The starting design is a nanobody of 126 residues, and it has no settled way of sitting on its target: modelling cannot place it with any confidence. That target is a RelE/StbE family mRNA interferase, the toxin of a bacterial type II toxin-antitoxin system.

Target sequence: MHVLFSKTFTKTYKRLDQKIKKAFEIKLLIFIENEFDETLRNHSLQGKYDGVRSITITGDFRAHYVILLEESRTFVAIGTHSELYEK

Starting nanobody: DVQLVESGGGLVQAGGSLRLSCAASGFTFDSLFSYWGRQAPGKGREWVSGISGITGIKAYASSVKGRFTISRDNAKNTLYLQMNNLKPEDTALYYCVKAEFTDSDNPDLIQLRIYWGQGTQVTVSS

A model of the two together, with the target as the first chain:
């Protein structure tokens, strides 16, 4: 499994509080070992987010990723629930 | 090239202790984090404990918290897992994993490169 990060994700990530960065790092460890680990609350999104999957980082922070190729996962966004869905 | 070699496994009585080591060799890219996983016979893989490459922050699966301690010696490029109060359900192949960022073929993307050890067997008798 290949894990990739978009430019948009990277720019947002750099501005995050260190506590959130650390939480993401831990969830990424878990994700690499088991993509569907219970603690990730991994689920597909619907509607205008069709094709996007969400995992829980901490509190109301989520990370979004897409599967463009069978063996790859590309993280495309990270933020609070309101930041990700208020578009 | 990076190689990960685990050691310290073996047969131990319930309630006993073992210390696992994972030595990394060769030239490595920047490390993001390292962790221990395990696989019991006939079961899937389970994440056990991880440590951040830069901050040294540690995390544990709920099943091992309070009994296992992860640590790292950066000068020796070695990861450790101290396992105390071992139980028969801890019986598994234990393997270390190292992850780091690297450039991808697409300059708009960053790739996570993952290295896997072959593992060391831990068997806990009742």

Every structure here is a model, and every effect on binding is predicted from the modelled interface, not measured. Residues are numbered sequentially along each chain, with no antibody numbering scheme. All replacements are in the binder.

## S34A in CDR1

Without a reliable starting pose, the binder's S34 has no contacts we can name. Would the S34A variant, which removes its hydroxyl, be a stronger or a weaker candidate for binding the target?

Far stronger, the prediction says. The binder now has a definite pose, with A34 just grazing the target's L29. So light a touch hardly explains the gain; perhaps alanine suits the local fold better, or spares the binder from burying a polar group. We carry S34A forward.

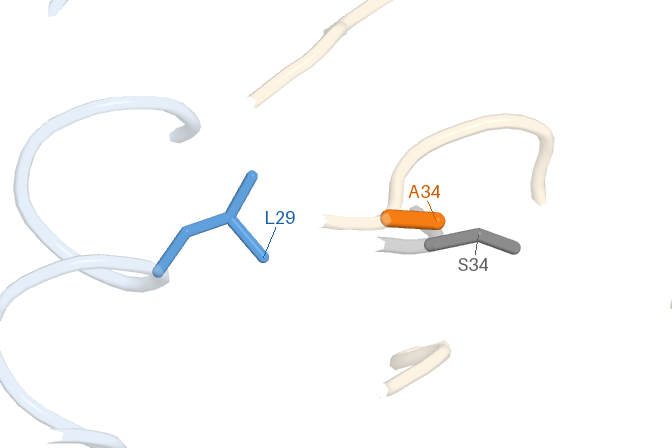
S34A beside the target's L29, with the old side chain in gray, the new one in orange and target residues in blue. The close-ups each come from a single predicted structure, whose polar contacts are dashed; the description keeps to bonds found in a majority of the models.

## A59L in CDR2

The binder's A59 rests against I26, on a helix of the target. Would A59L, a larger hydrophobic side chain, strengthen the grip?

No, the predicted grip is far weaker. The variant no longer has a trustworthy pose, so there are no new contacts to inspect. Leucine's branched end may fit poorly in this space. We keep A59.

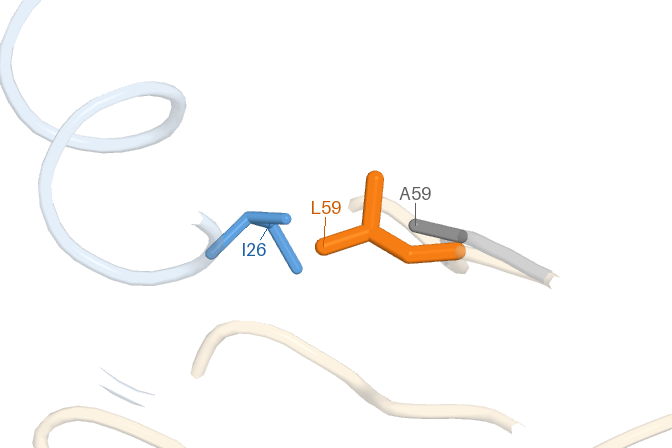
A59L and the target's I26, with the variant laid onto the earlier design's pose.

## F33M in CDR1

The binder's F33 lies against the target's E25 and L29. Could F33M, which exchanges the ring for a flexible chain, weaken the interaction?

Unlikely; it is predicted to strengthen it greatly. M33 meets the same residues, so the identity of its partners does not explain the gain. Methionine may mould itself to the helix better than a rigid ring does. The best design so far becomes S34A+F33M.

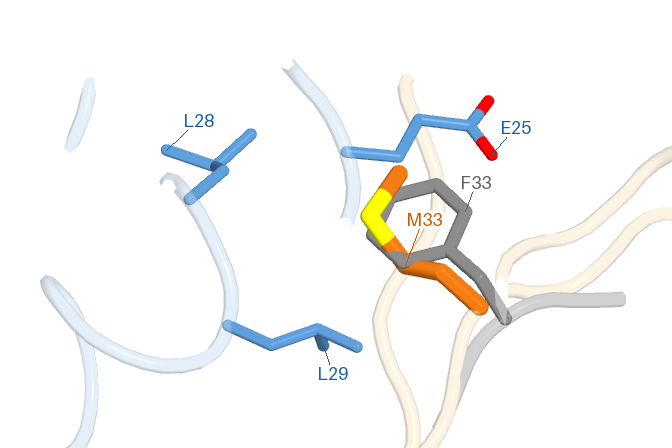
F33M with the target's E25, L28 and L29.

## G53L in CDR2

The binder's G53 makes a hydrogen bond to the target's E25 through its backbone. How does G53L alter the way the binder recognises the target?

Predicted recognition worsens sharply. L53 finds no lasting contact, and the hydrogen bond disappears. The binder's S52 also loses E25, T55 loses its hydrogen bond to K22, and I110 comes away from the target's F5. In the altered pose, the binder's L109 and Q111 meet the target's S6 and L4. Glycine probably allows a close approach or a backbone shape that leucine cannot, so G53 stays.

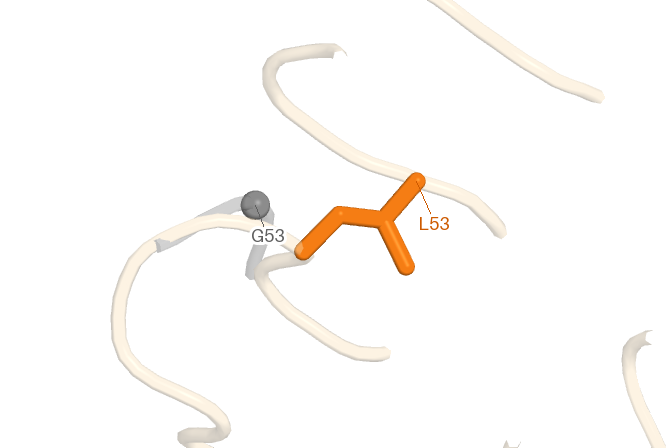
G53L, with the old binder laid onto the new pose and no target residue close enough to draw.

## T55S in CDR2

The binder's T55 leans on the target's K22 and forms a hydrogen bond with it. Does T55S, which keeps the hydroxyl and drops a methyl group, hurt or help binding?

It helps, in the model. S55 only brushes K22 and the hydrogen bond is gone, but the binder's I57 now settles against the target's I26. The smaller residue may let the loop seat itself better. The best design so far becomes S34A+F33M+T55S.

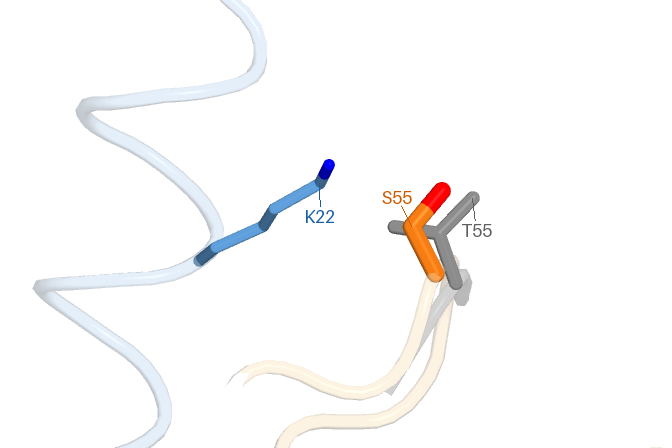
T55S beside the target's K22.

## M33I in CDR1

In the current design, the binder's M33 touches the target's E25, L28 and L29. Does the M33I variant bind more tightly than the best design so far?

No; predicted binding is much weaker. I33 keeps those partners, and the binder's L109 gains the target's S6. In CDR2, however, S52 parts from K22 and I26, and I57 also loses I26. Since methionine outperforms both phenylalanine and isoleucine, this site probably favors a flexible, unbranched chain. M33 remains.

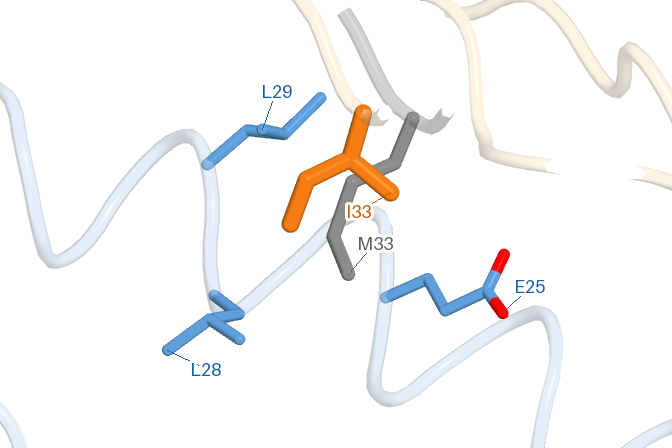
M33I with the target's E25, L28 and L29.

## D103P in CDR3

The binder's D103 has no consistent contact with the target. Would the D103P variant, with one charge fewer and a stiffer backbone, be a stronger or a weaker candidate?

Neither; it seems equivalent in the prediction. P103 also stays clear of the target, and the loop apparently accommodates proline without benefiting from it. We keep D103.

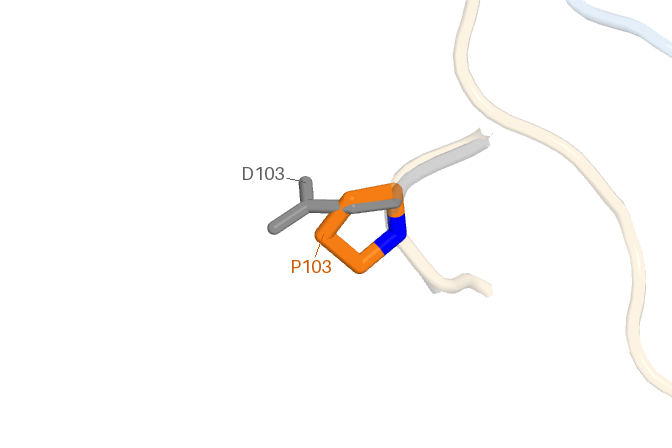
D103P, with no target residue near enough to draw.

## I57A in CDR2

The binder's I57 sits against the target's K22 and I26. Would shortening it with I57A strengthen the grip?

No, predicted binding stays roughly where it was. A57 keeps K22 and lets go of I26. That contact therefore looks dispensable, which cautions us against crediting it for the gain from T55S. I57 stays.

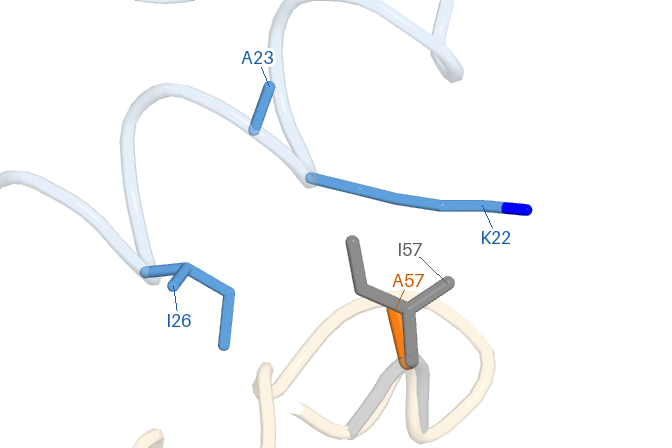
I57A with the target's K22, A23 and I26.

## A99T in CDR3

The binder's A99 makes only glancing contact with the target's L29 and I32. Could A99T weaken the interaction?

Yes, it is expected to weaken it greatly. T99 touches the same residues just as lightly, while in CDR2, S52 loses the target's K22 and I57 loses I26. A branched, polar side chain near this hydrophobic patch may shift how the whole binder sits. We keep A99.

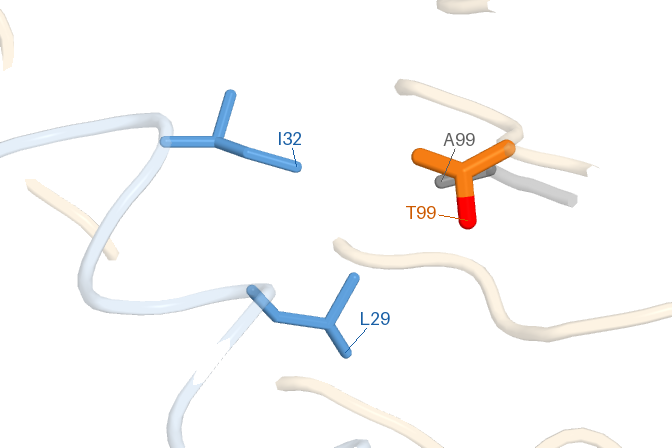
A99T with the target's L29 and I32.

## Q111E in CDR3

The binder's Q111 skims V3, L4 and F5, on a strand of the target. How does Q111E, which adds a negative charge, alter recognition?

Predicted recognition is essentially unchanged. E111 lies against L4, but forms no salt bridge that might reward its charge. Q111 is retained.

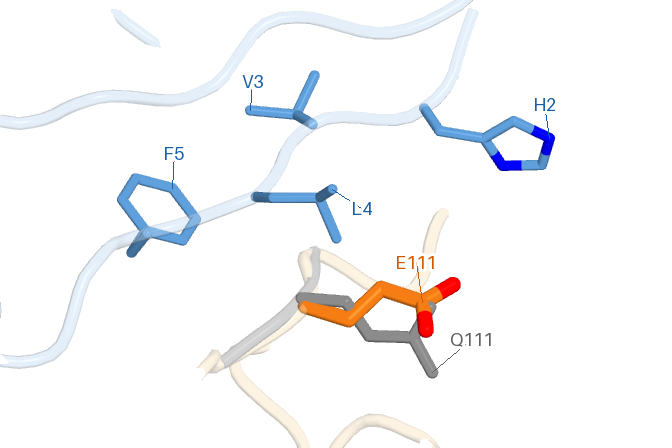
Q111E with the target's H2, V3, L4 and F5.

## A59E in CDR2

We return to the binder's A59, which rests on the target's I26. Does A59E hurt or help binding?

Neither, by the prediction. E59 still meets I26, and the binder's framework residue Y95 now presses against the target's E33. Glutamate is tolerated where leucine, in an earlier design, was not, so size alone cannot be the rule. Perhaps its charged tip turns toward water. A59 stays.

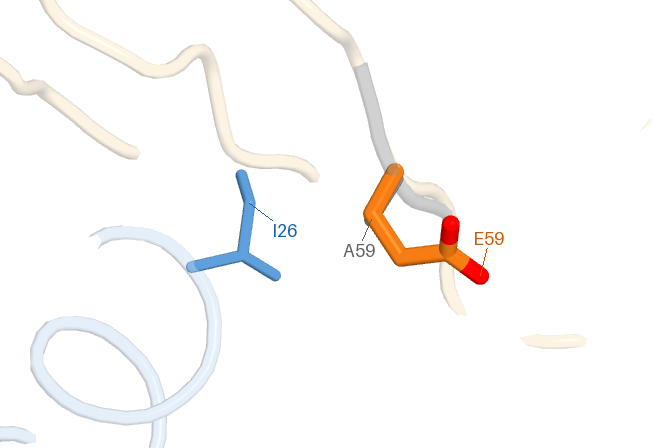
A59E beside the target's I26.

## Y35H in CDR1

The binder's Y35 lies across the target's L29, I32 and E33, and forms a hydrogen bond with E33. Does the Y35H variant bind more tightly than the best design so far?

No, predicted binding is essentially unchanged. H35 preserves those contacts, including the hydrogen bond. Around it, the binder's W47, Y95 and F101 gain packing with the target's L29, E33 and F24 respectively, while R45 loses its packing with E33, and L112 and W116 lose I32. A smaller polar ring seems able to do the same job, with the surrounding changes balancing out. We keep Y35.

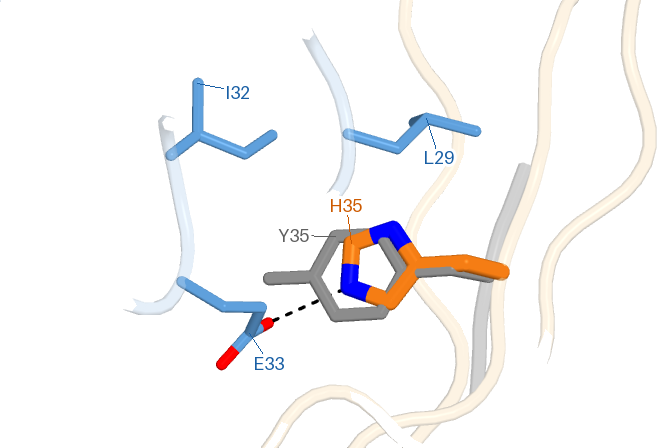
Y35H with the target's L29, I32 and E33.

## Q111L in CDR3

The binder's Q111 lightly touches the target's strand from V3 to F5. Would the hydrophobic Q111L variant be a stronger or a weaker candidate?

Neither; the prediction is about the same. L111 rests on L4, as glutamate did. With polar, charged and hydrophobic residues faring alike, this side chain probably contributes little. Q111 remains.

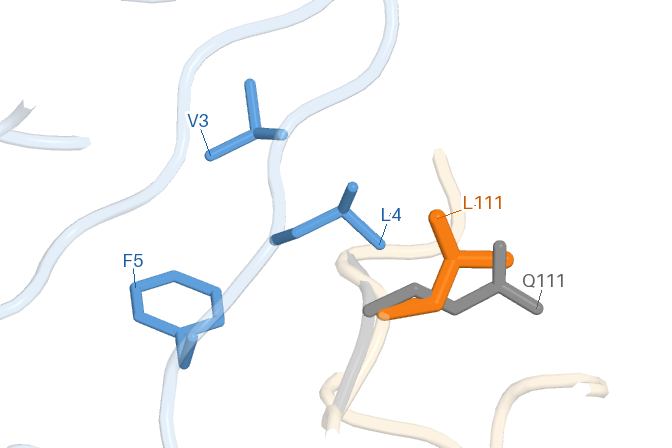
Q111L with the target's V3, L4 and F5.

## Y35W in CDR1

The binder's Y35 covers the target's L29, I32 and E33, with its hydrogen bond to E33. Would the larger ring of Y35W strengthen the grip?

No, the modelled grip is far weaker. W35 keeps all of those interactions, and the binder's W47 gains the target's L29 while Y95 and W116 gain packing with E33. But R45 loses its packing with E33, S52 loses K22, and I57 loses I26. Tyrosine and histidine both fit, so the double ring may be too bulky, lifting CDR2 off the helix. Y35 stays.

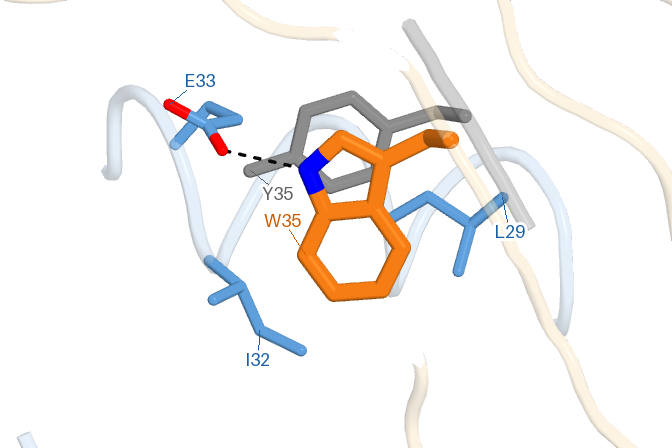
Y35W with the target's L29, I32 and E33.

## S52A in CDR2

The binder's S52 nestles among the target's K22, E25 and I26. Could S52A weaken the interaction?

Yes, it is predicted to weaken it. A52 keeps E25 and I26 but loses K22, and the binder's Y95 gains packing with the target's E33. The serine hydroxyl may help fill this spot or hold the loop's shape. We keep S52.

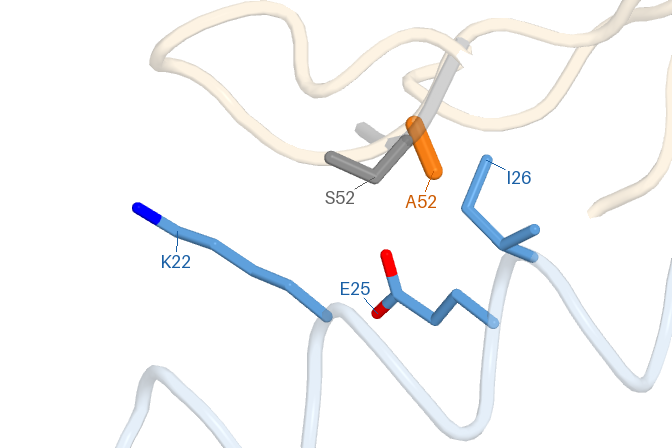
S52A with the target's K22, E25 and I26.

## A59M in CDR2

The binder's A59 has the target's I26 as its partner. How does A59M, with its long, flexible side chain, alter recognition?

Predicted recognition worsens. M59 touches I26, but the binder's I57 no longer does. That loss alone is a poor explanation, since I57A tolerated it. Leucine and methionine may both push into a space too tight for them, while glutamate can point outward. A59 is retained.

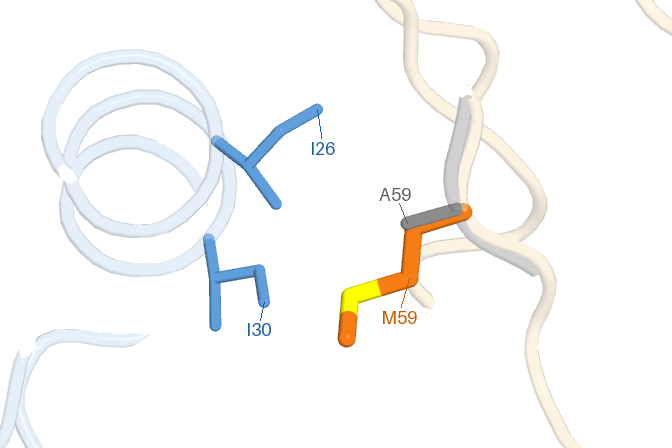
A59M with the target's I26 and I30.

## S52Q in CDR2

The binder's S52 fits against the target's K22, E25 and I26. Does S52Q, a longer polar side chain, hurt or help binding?

It hurts the predicted binding badly. Q52 keeps those partners and even adds a hydrogen bond to E25. Elsewhere, the binder's Y95 gains packing with the target's E33, and I57 loses I26. The new bond probably cannot pay for the added bulk. With alanine also falling short, the position seems to need something both small and polar, and S52 stays.

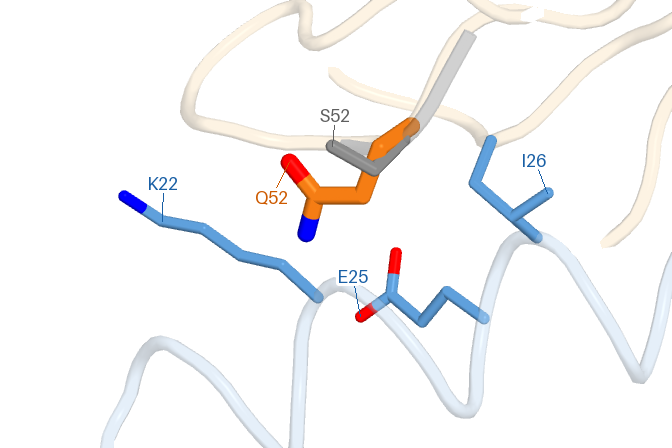
S52Q with the target's K22, E25 and I26.

## What the target asks of a binder

The best design overall is F33M+S34A+T55S. It has a confidently modelled interface and is predicted to bind far better than the start.

Final nanobody: DVQLVESGGGLVQAGGSLRLSCAASGFTFDSLMAYWGRQAPGKGREWVSGISGISGIKAYASSVKGRFTISRDNAKNTLYLQMNNLKPEDTALYYCVKAEFTDSDNPDLIQLRIYWGQGTQVTVSS

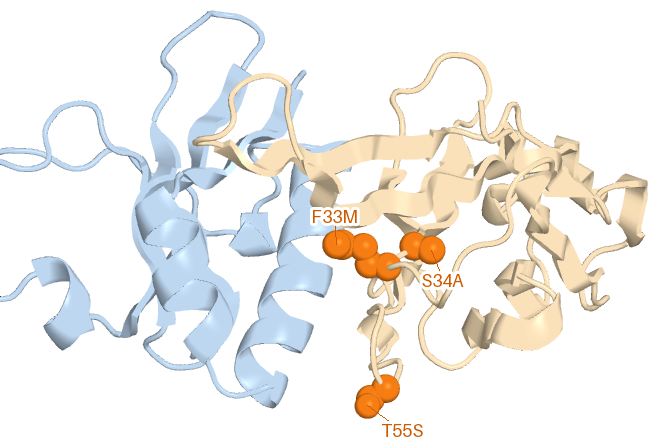
The whole final complex, with the target in pale blue, the binder in pale orange and the side chains that differ from the start as orange spheres.

The modelled interface centres on the target's helix from K22 to E33. The binder's M33 and Y35 cover its hydrophobic L28, L29 and I32, helped by F101, L112, I114 and W116. At one end, CDR2 meets K22, E25 and I26. At the other, the target's E33 takes hydrogen bonds from the binder's Y35 and Y95 and a salt bridge from R45, while W47 lies against I30 and E33.

CDR3 also runs along the target's strand, with backbone hydrogen bonds from the binder's L112, I110 and D108 to V3, F5 and K7 respectively. D108 adds a salt bridge to K7. These CDR3 anchors and the framework contacts were never replaced, so their importance is inferred from the structure alone.

The predictions favor flexible methionine at binder position 33, a single ring able to hydrogen bond at 35, alanine at 34 and 99, serine at 52 and 55, and glycine at 53. Position 59 accepts alanine or glutamate, and 57, 103 and 111 tolerate the replacements tried. They argue against phenylalanine or isoleucine at 33, tryptophan at 35, alanine or glutamine at 52, leucine at 53, larger hydrophobic residues at 59, and threonine at 99. Above all, they favor side chains that let the binder sit close along the helix, even over larger ones that offer an extra hydrogen bond.